Side-chain changes in a minibinder against archaeal ACR

The site on the archaeal protein ACR posed a mixed chemical problem: a binder had to cover exposed aromatic and aliphatic side chains while accommodating the charges and backbone polar groups among them. All structures and shifts in binding described here were computational predictions, with none observed experimentally.

Target sequence: MVRKVLKVDNKIIMKKVLFAKTTLERTKGLMFENEKKFDYALVFEFPTESKIRSSLHMLFVFFPIDVLFLNKNKIVVDKVTLTPFTPNYTPKKASKYVIEMPKGKAKGVKLGQKASWD

Starting binder, 66 residues: GQELESKASMPEILGRLIQYANGEITEKQLKDFLVNEVFPSDAPDDAKELADFVVENADEIKRYLQ

Modelled complex:
């Protein structure tokens, strides 16, 4: 099996990618994850491109994370660092994909850049 | 994770977690609160599984609150 990496404008920013594919998996997200074991990007694909339905919580997430919000063309439309137990964050623009990663990993990413994970 | 349409506010949730960590409420009382007030009521099987998941990780809750 070929290992997937997260690239933004062809620059690798995470060398390991996992996916949250079901509603239950997306709701769990990084709940109860150990910060020391969090060495991957977690990619959410939502059924539709939406602001409200791509909103996030940090309930039971015990460390800050970097987050990228992508439209259906995988263009970065919002970037944020979320803190533990943040109740709700709604992206600035409608999003189809969300990528959660360790704090600092999205530091060089700019809005309008294109992400890929193949 | 994906946003919850929680009826309980974050202070209410944290308060219940503190009570649970201090032994002031039972595991069942915490699960009932999570299912009824925190996790989605329109997906009761998912809400129950999420509540079970929280309780399975109770030691992590206690460590964070210490």
């Amino acid at each position: 099996m070929v290992r997937k990496v997260l690239k933004v404008d062809n620059k690798i920013i995470m060398k390991k990618v996992l996916f949250a594919k079901t509603t239950l998996e997306r709701t769990k997200g990084l709940m109860f994850e150990n910060e020391k074991k969090f060495d991957y990007a977690l990619v959410f694909e939502f059924p539709t491109e939406s602001k409200i339905r791509s909103s996030l919580h940090m309930l039971f997430v015990f460390f800050p994370i970097d987050v990228l919000f992508l439209n259906k063309n995988k263009i970065v439309v919002d970037k944020v660092t979320l803190t533990p137990f943040t109740p709700n964050y709604t992206p600035k623009k409608a999003s189809k994909y969300v990528i959660e990663m360790p704090k600092g990993k999205a530091k060089g990413v700019k809005l309008g850049q294109k992400a890929s994970w193949d | 994770g994906q946003e919850l349409e929680s009826k309980a506010s974050m202070p209410e949730i944290l308060g219940r977690l503190i009570q649970y960590a201090n032994g002031e409420i039972t595991e069942k009382q915490l699960k009932d609160f999570l299912v009824n007030e925190v996790f989605p009521s329109d997906a009761p099987d998912d809400a129950k599984e999420l509540a079970d998941f929280v309780v399975e990780n109770a030691d992590e809750i206690k460590r964070y609150l210490q």

At the start, the binder's N-terminal loop made backbone hydrogen bonds to target Arg26, Ser55 and His57. Helix 1 lay against target Leu59, Phe60 and Phe85, while helix 3 ran from target Leu24 and Lys28 past Phe32 to Phe62. Each variant was made from, and compared with, the best design so far, called the current lead.

1. The change p.Val54Ser, in helix 3, was predicted to be tolerated, and the starting design remained the current lead. Serine still touched target Phe32 and Phe60, as valine had, so a small polar residue apparently sufficed here. Elsewhere, binder Leu4 reached target Leu59, and binder Gln2 lost its backbone hydrogen bond to target His57.

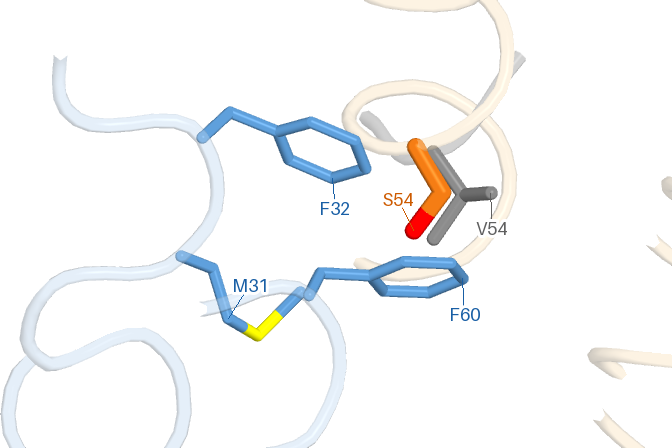
The p.Val54Ser site, with the old side chain gray, the new one orange, and target Met31, Phe32 and Phe60 blue. In every panel, a dashed line is a polar contact in that particular model; the discussion ignores those that don't recur across predictions.

2. Together, p.Leu14Tyr and p.Tyr64Lys ranked higher and were carried forward. In helix 1, Leu14 had touched only target Phe85; tyrosine also reached Leu59, Phe60 and Phe62 and hydrogen-bonded to the Phe60 backbone. In helix 3, Lys64 kept target Phe62 but gave up Phe85. A ring among aromatic neighbours, with its hydroxyl satisfied, offered a plausible explanation, although the changes were not separated and other contacts shifted too.

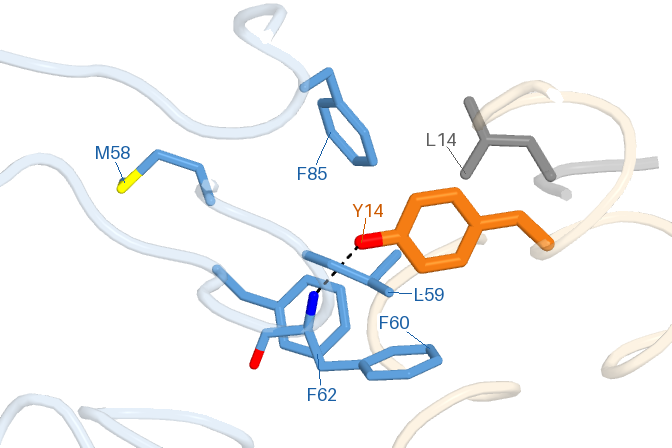
The p.Leu14Tyr change among target Met58, Leu59, Phe60, Phe62 and Phe85.

3. A variant combining p.Glu60Val and p.Leu65Gln ranked about level with the current lead and was not kept. Both lay late in helix 3, where neither glutamate nor valine at position 60 engaged the target steadily. Gln65 lost the leucine's contact with target Phe85, and binder Ile61 left target Phe32, apparently at little net cost.

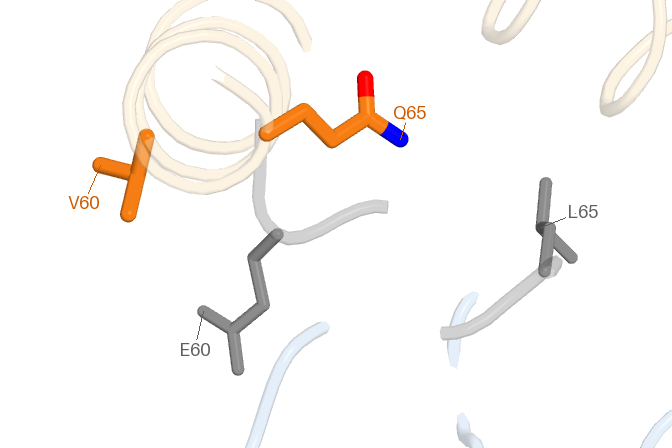
The p.Glu60Val and p.Leu65Gln changes, with the old binder overlaid on the new pose and no target residue near enough to draw.

4. With p.Ile13Leu, in helix 1, the design underperformed in silico and was set aside. Both isomers lay against target Leu59 and Phe60, so the local contacts did not explain the drop. Binder Glu3 lost a hydrogen bond to target Asn88, which might have reflected a subtly different seating of the binder.

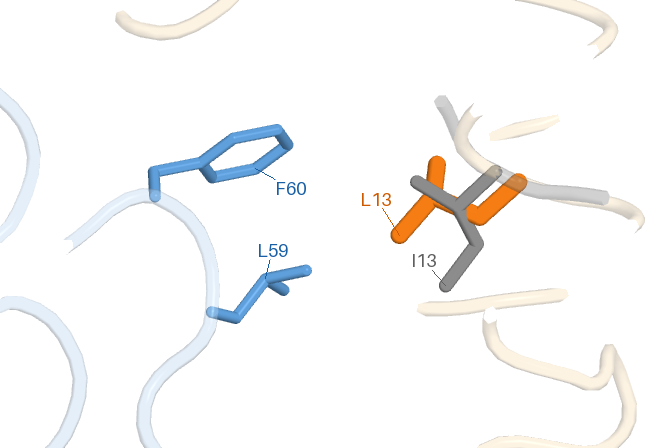
The p.Ile13Leu change beside target Leu59 and Phe60.

5. The helix 3 change p.Ile61Val gave a better predicted binder, which became the current lead. In the preceding lead, isoleucine had touched only target Phe32, whereas valine met both Phe32 and Phe60. Removing a methylene while keeping a branched hydrocarbon may have let the helix settle more comfortably against these rings.

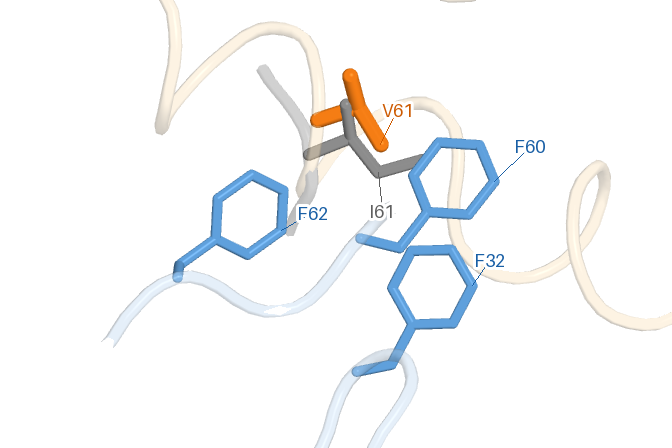
Target Phe32, Phe60 and Phe62 around p.Ile61Val.

6. Pairing p.Val54Ile with p.Val61Arg was predicted to be damaging, and both valines stayed. Ile54 kept the contacts with target Phe32 and Phe60, but Arg61 left those rings for Phe62. Farther along helix 3, Lys64 lost target Phe62 and Leu65 lost target Phe85. A long, charged side chain probably suited this aromatic patch poorly, though the added bulk at position 54 could have contributed.

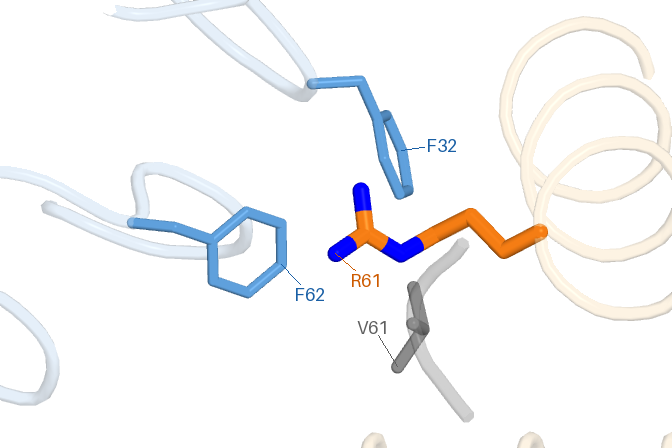
The p.Val61Arg change near target Phe32 and Phe62, with the old binder overlaid on the new pose.

7. The variant carrying p.Leu17Thr ranked far higher and took over as the current lead. Leucine had rested on target Phe60 from helix 1; threonine only grazed that ring, and binder Ile13 now made contact with it. The leucine may have crowded Phe60, with the shorter side chain allowing its neighbours a better fit. The contacts alone did not account for so large a gain.

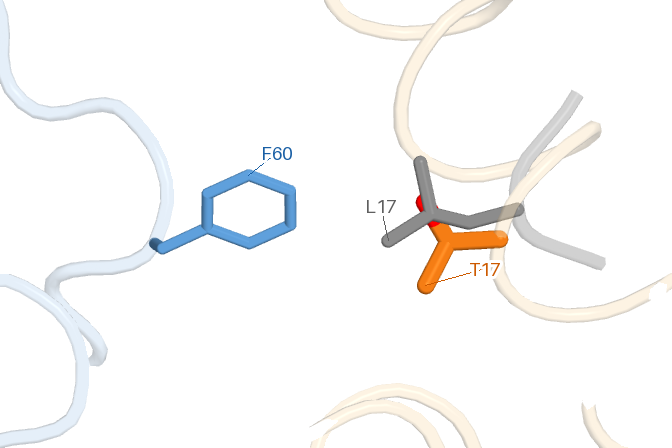
The p.Leu17Thr change next to target Phe60.

8. Introducing p.Tyr14Trp with p.Val61Phe produced a far poorer predicted binder, and neither was retained. Trp14 still met target Leu59, Phe60 and Phe85, but lost Phe62 and the hydrogen bond to the Phe60 backbone. Binder Phe61 kept target Phe60 and exchanged Phe32 for Phe62. Enlarging residues on both helices probably overfilled the space around these rings, although crowding could not be distinguished from loss of the hydroxyl.

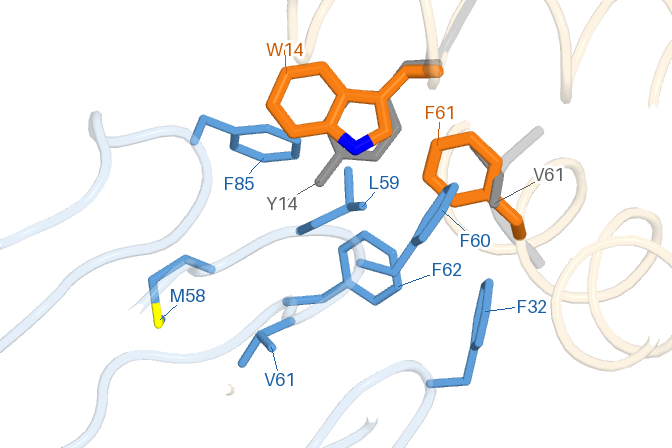
The p.Tyr14Trp and p.Val61Phe changes amid target residues including Phe32, Leu59, Phe60, Phe62 and Phe85.

9. In the N-terminal loop, p.Gln2Met left the ranking essentially unchanged and was not adopted. Methionine gave up the side-chain hydrogen bond to target Arg26, but preserved the backbone pairing, still lay against Arg26 and Phe46, and added target Thr27. The glutamine amide therefore seemed replaceable.

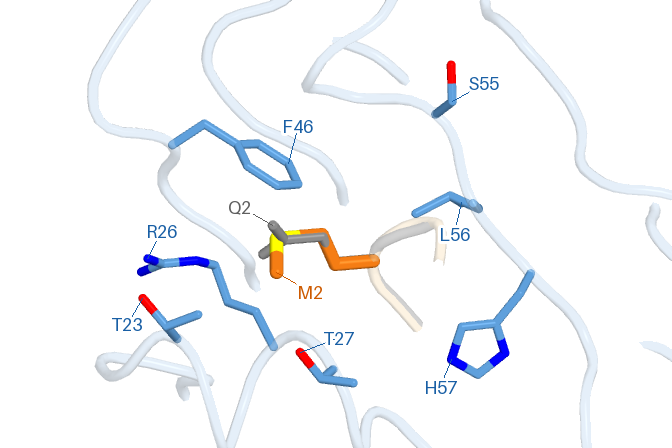
The p.Gln2Met change with nearby target residues, including Arg26, Thr27, Phe46 and His57.

10. At the next loop position, p.Glu3Tyr was predicted to be tolerated, leaving the current lead in place. Glutamate's side-chain hydrogen bonds to target Ser55 and Asn88 disappeared, while tyrosine still touched both residues and kept the backbone pairing with Ser55. The main chain appeared to matter more here than the group it carried.

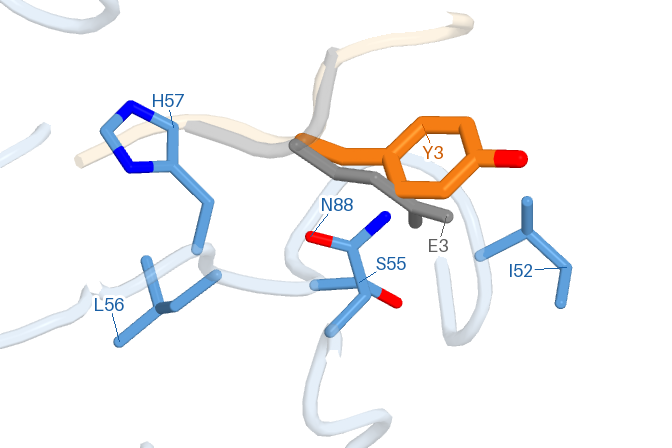
Target Ile52, Ser55, Leu56, His57 and Asn88 around p.Glu3Tyr.

11. The combination of p.Gly1Thr and p.Leu65Met, at opposite ends of the binder, ranked lower and was dropped. Thr1 kept glycine's backbone bonds and added contacts with target Lys28, Gly29 and His57, including further hydrogen bonding to His57. Met65 stayed on target Phe85, while binder Leu4 lost target Thr27. The richer contacts did not explain the decline; lost glycine flexibility or a more mobile side chain at position 65 might have contributed.

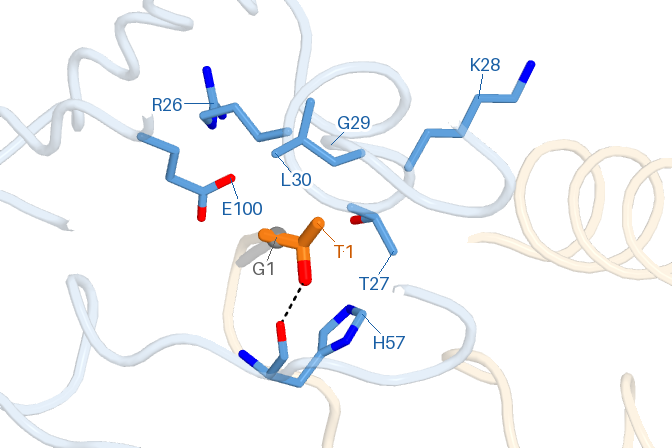
The p.Gly1Thr change among target residues including Lys28, Gly29, His57 and Glu100.

12. With p.Asp42Leu, in the loop before helix 3, the variant outperformed the current lead in silico and replaced it. Aspartate had made no lasting target contact, whereas leucine lay against target Thr27. Binder Leu50 gained target Met31, and binder Leu4 moved from target Thr27 to Leu59. The added nonpolar contact apparently outweighed losing binder Glu49's salt bridge to target Lys28 and binder Glu3's side-chain hydrogen bond to target Ser55.

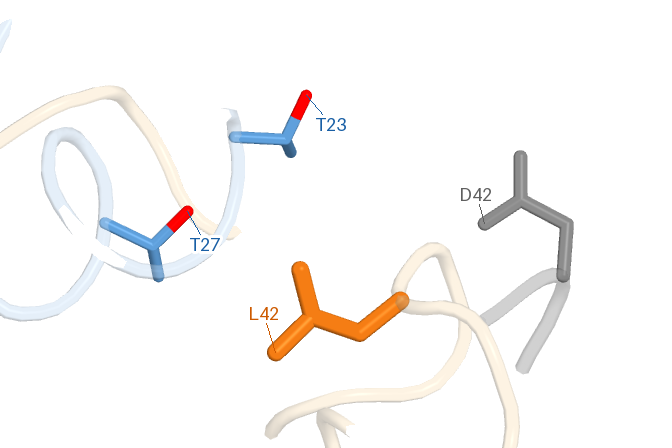
The p.Asp42Leu change near target Thr23 and Thr27, with the old binder overlaid on the new pose.

13. The change p.Ser9Asp ranked neither better nor worse and was not carried forward. In the loop before helix 1, neither serine nor aspartate held a stable contact with the target, so the new charge presumably remained in solvent.

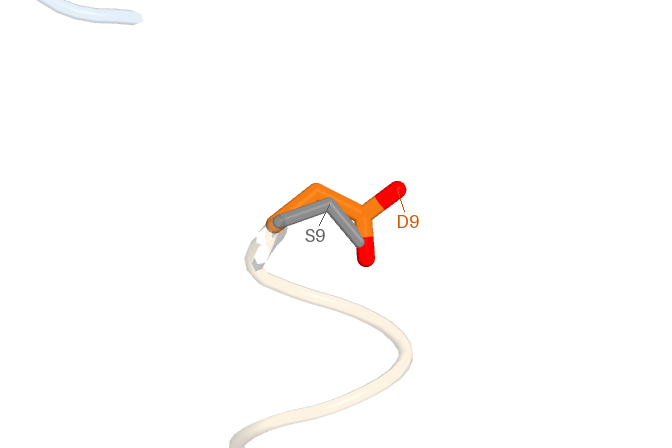
The p.Ser9Asp change, with no target residue close enough to be shown.

14. Back in the N-terminal loop, p.Glu3Asn gave a comparable predicted binder, and glutamate was retained. Asparagine preserved both the backbone pairing and the contact with target Ser55, while binder Met10 picked up target Pro87. Similar results from acidic, aromatic and amide side chains supported a mainly backbone role for position 3.

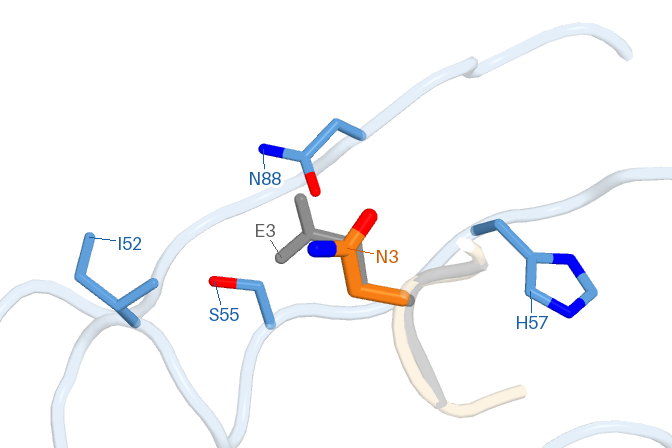
The p.Glu3Asn change beside target Ile52, Ser55, His57 and Asn88.

15. Made together, p.Tyr14Phe and p.Leu50Phe ranked far worse and were discarded. Phe14 touched the same target residues as tyrosine but could not hydrogen-bond to the target Phe60 backbone. In helix 3, Phe50 added target Leu24 and Thr27 to Lys28 and Met31. Binder Glu49 regained its salt bridge, but binder Leu42 lost target Thr27 and binder Gly1 lost its bond to target Glu100. The missing hydroxyl, displacement of Leu42 by the larger ring, or both could have been responsible.

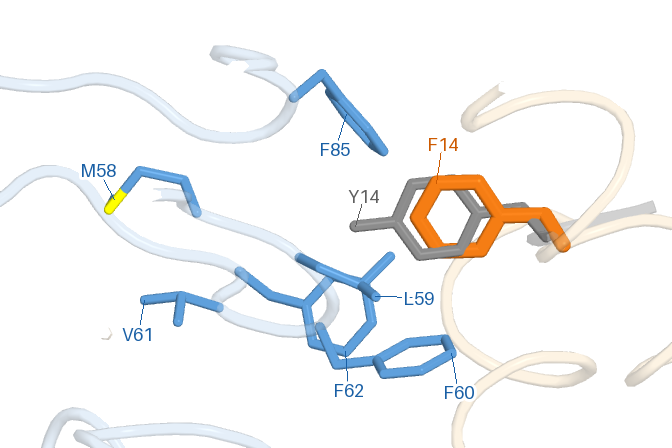
The p.Tyr14Phe change among target residues including Leu59, Phe60, Phe62 and Phe85.

16. On its own, p.Asn57Met in helix 3 was predicted to be severely damaging, so asparagine stayed. Methionine touched target Phe32 just as asparagine had, but binder Glu60 lost that ring, and binder Val61 lost both target Phe32 and Phe60. The longer side chain may have acted as a wedge, holding the next helical turn away from the target despite its own hydrophobic character.

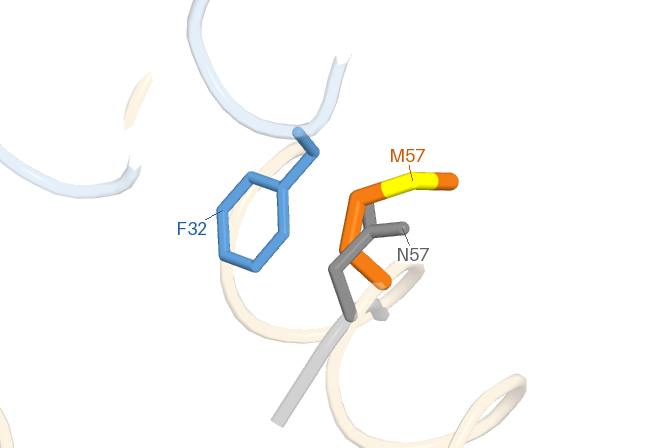
The p.Asn57Met change against target Phe32.

17. Near the end of helix 3, p.Lys64Gln ranked about the same, and the current lead stood. Glutamine rested against target Phe62 as lysine had. The positive charge seemed unnecessary, perhaps because either residue could offer methylene groups to the ring.

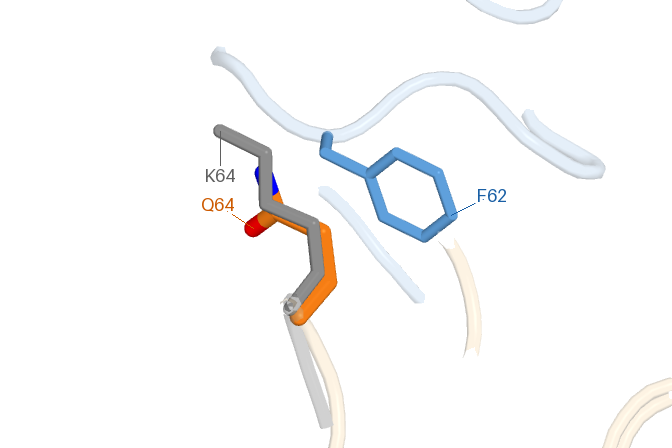
Target Phe62 alongside p.Lys64Gln.

18. The helix 1 change p.Met10Phe performed on a par with the current lead in silico and was not kept. Phenylalanine retained target Leu59 and Phe85 and extended to Thr86 and Pro87. There appeared to be room for a ring, but the wider coverage brought no predicted advantage.

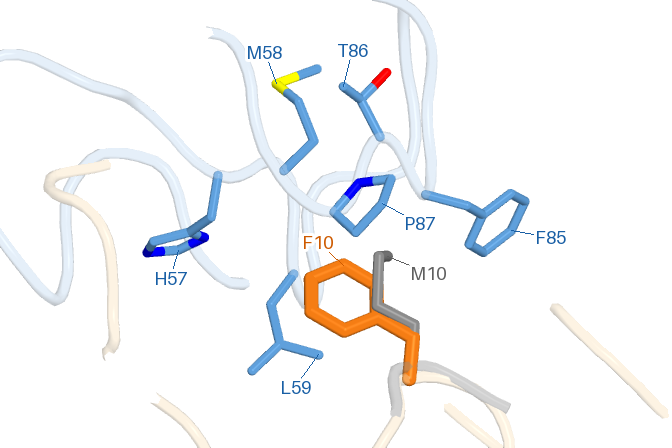
The p.Met10Phe change near target residues including Leu59, Phe85, Thr86 and Pro87.

19. In the middle of helix 3, p.Phe53Ile was predicted to be tolerated, without displacing the current lead. Isoleucine kept target Lys28 and Phe32 but lost Met31. Binder Leu50 also left target Met31, and binder Glu60 left target Phe32. A branched hydrocarbon seemed adequate here, and the Met31 contacts appeared dispensable.

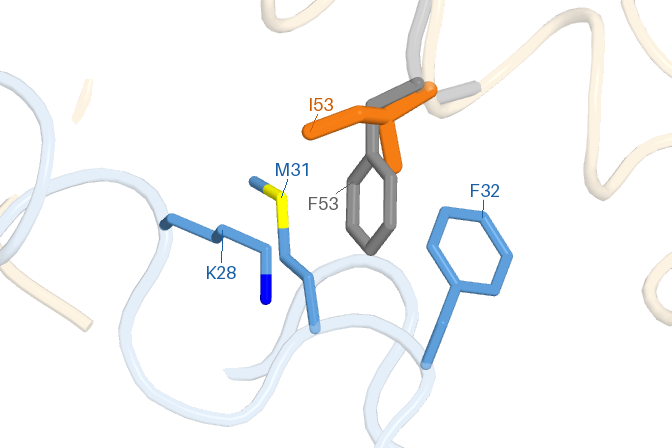
The p.Phe53Ile change beside target Lys28, Met31 and Phe32.

The best design overall was variant 12, carrying p.Leu14Tyr, p.Leu17Thr, p.Asp42Leu, p.Ile61Val and p.Tyr64Lys. It ranked far higher than the start, and its interface was predicted with confidence.

Final binder sequence: GQELESKASMPEIYGRTIQYANGEITEKQLKDFLVNEVFPSLAPDDAKELADFVVENADEVKRKLQ

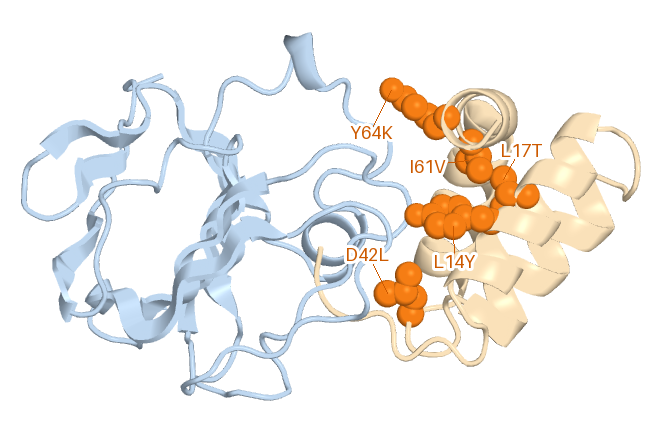
The whole final complex, with the target pale blue, the binder pale orange, and side chains that differ from the start as orange spheres.

Taken together, the predictions favored a close, uncrowded fit around target Phe32, Phe60, Phe62 and Phe85. On the binder, that meant tyrosine at position 14, offering both a ring and a hydroxyl for the target Phe60 backbone, although every change there came paired with another. It also meant compact residues nearby: threonine over leucine at 17, valine over isoleucine at 61, and asparagine over methionine at 57, each supported by a single change. Leucine was preferred to aspartate at binder position 42, beside target Thr27.

The favored designs kept the N-terminal backbone paired with target Arg26, Ser55 and His57, while the side chains at binder positions 2 and 3 could vary. Binder positions 10 and 53 accepted the other hydrophobic residues tried, and 9, 54 and 64 accepted polar substitutes. The predictions argued against leucine at binder position 13 and, less certainly because the changes were paired, against replacing Gly1 or Tyr14, enlarging Leu50, or placing a bulky or charged residue at 61. Above all, they disfavored extra bulk that appeared to push neighbouring residues off the target.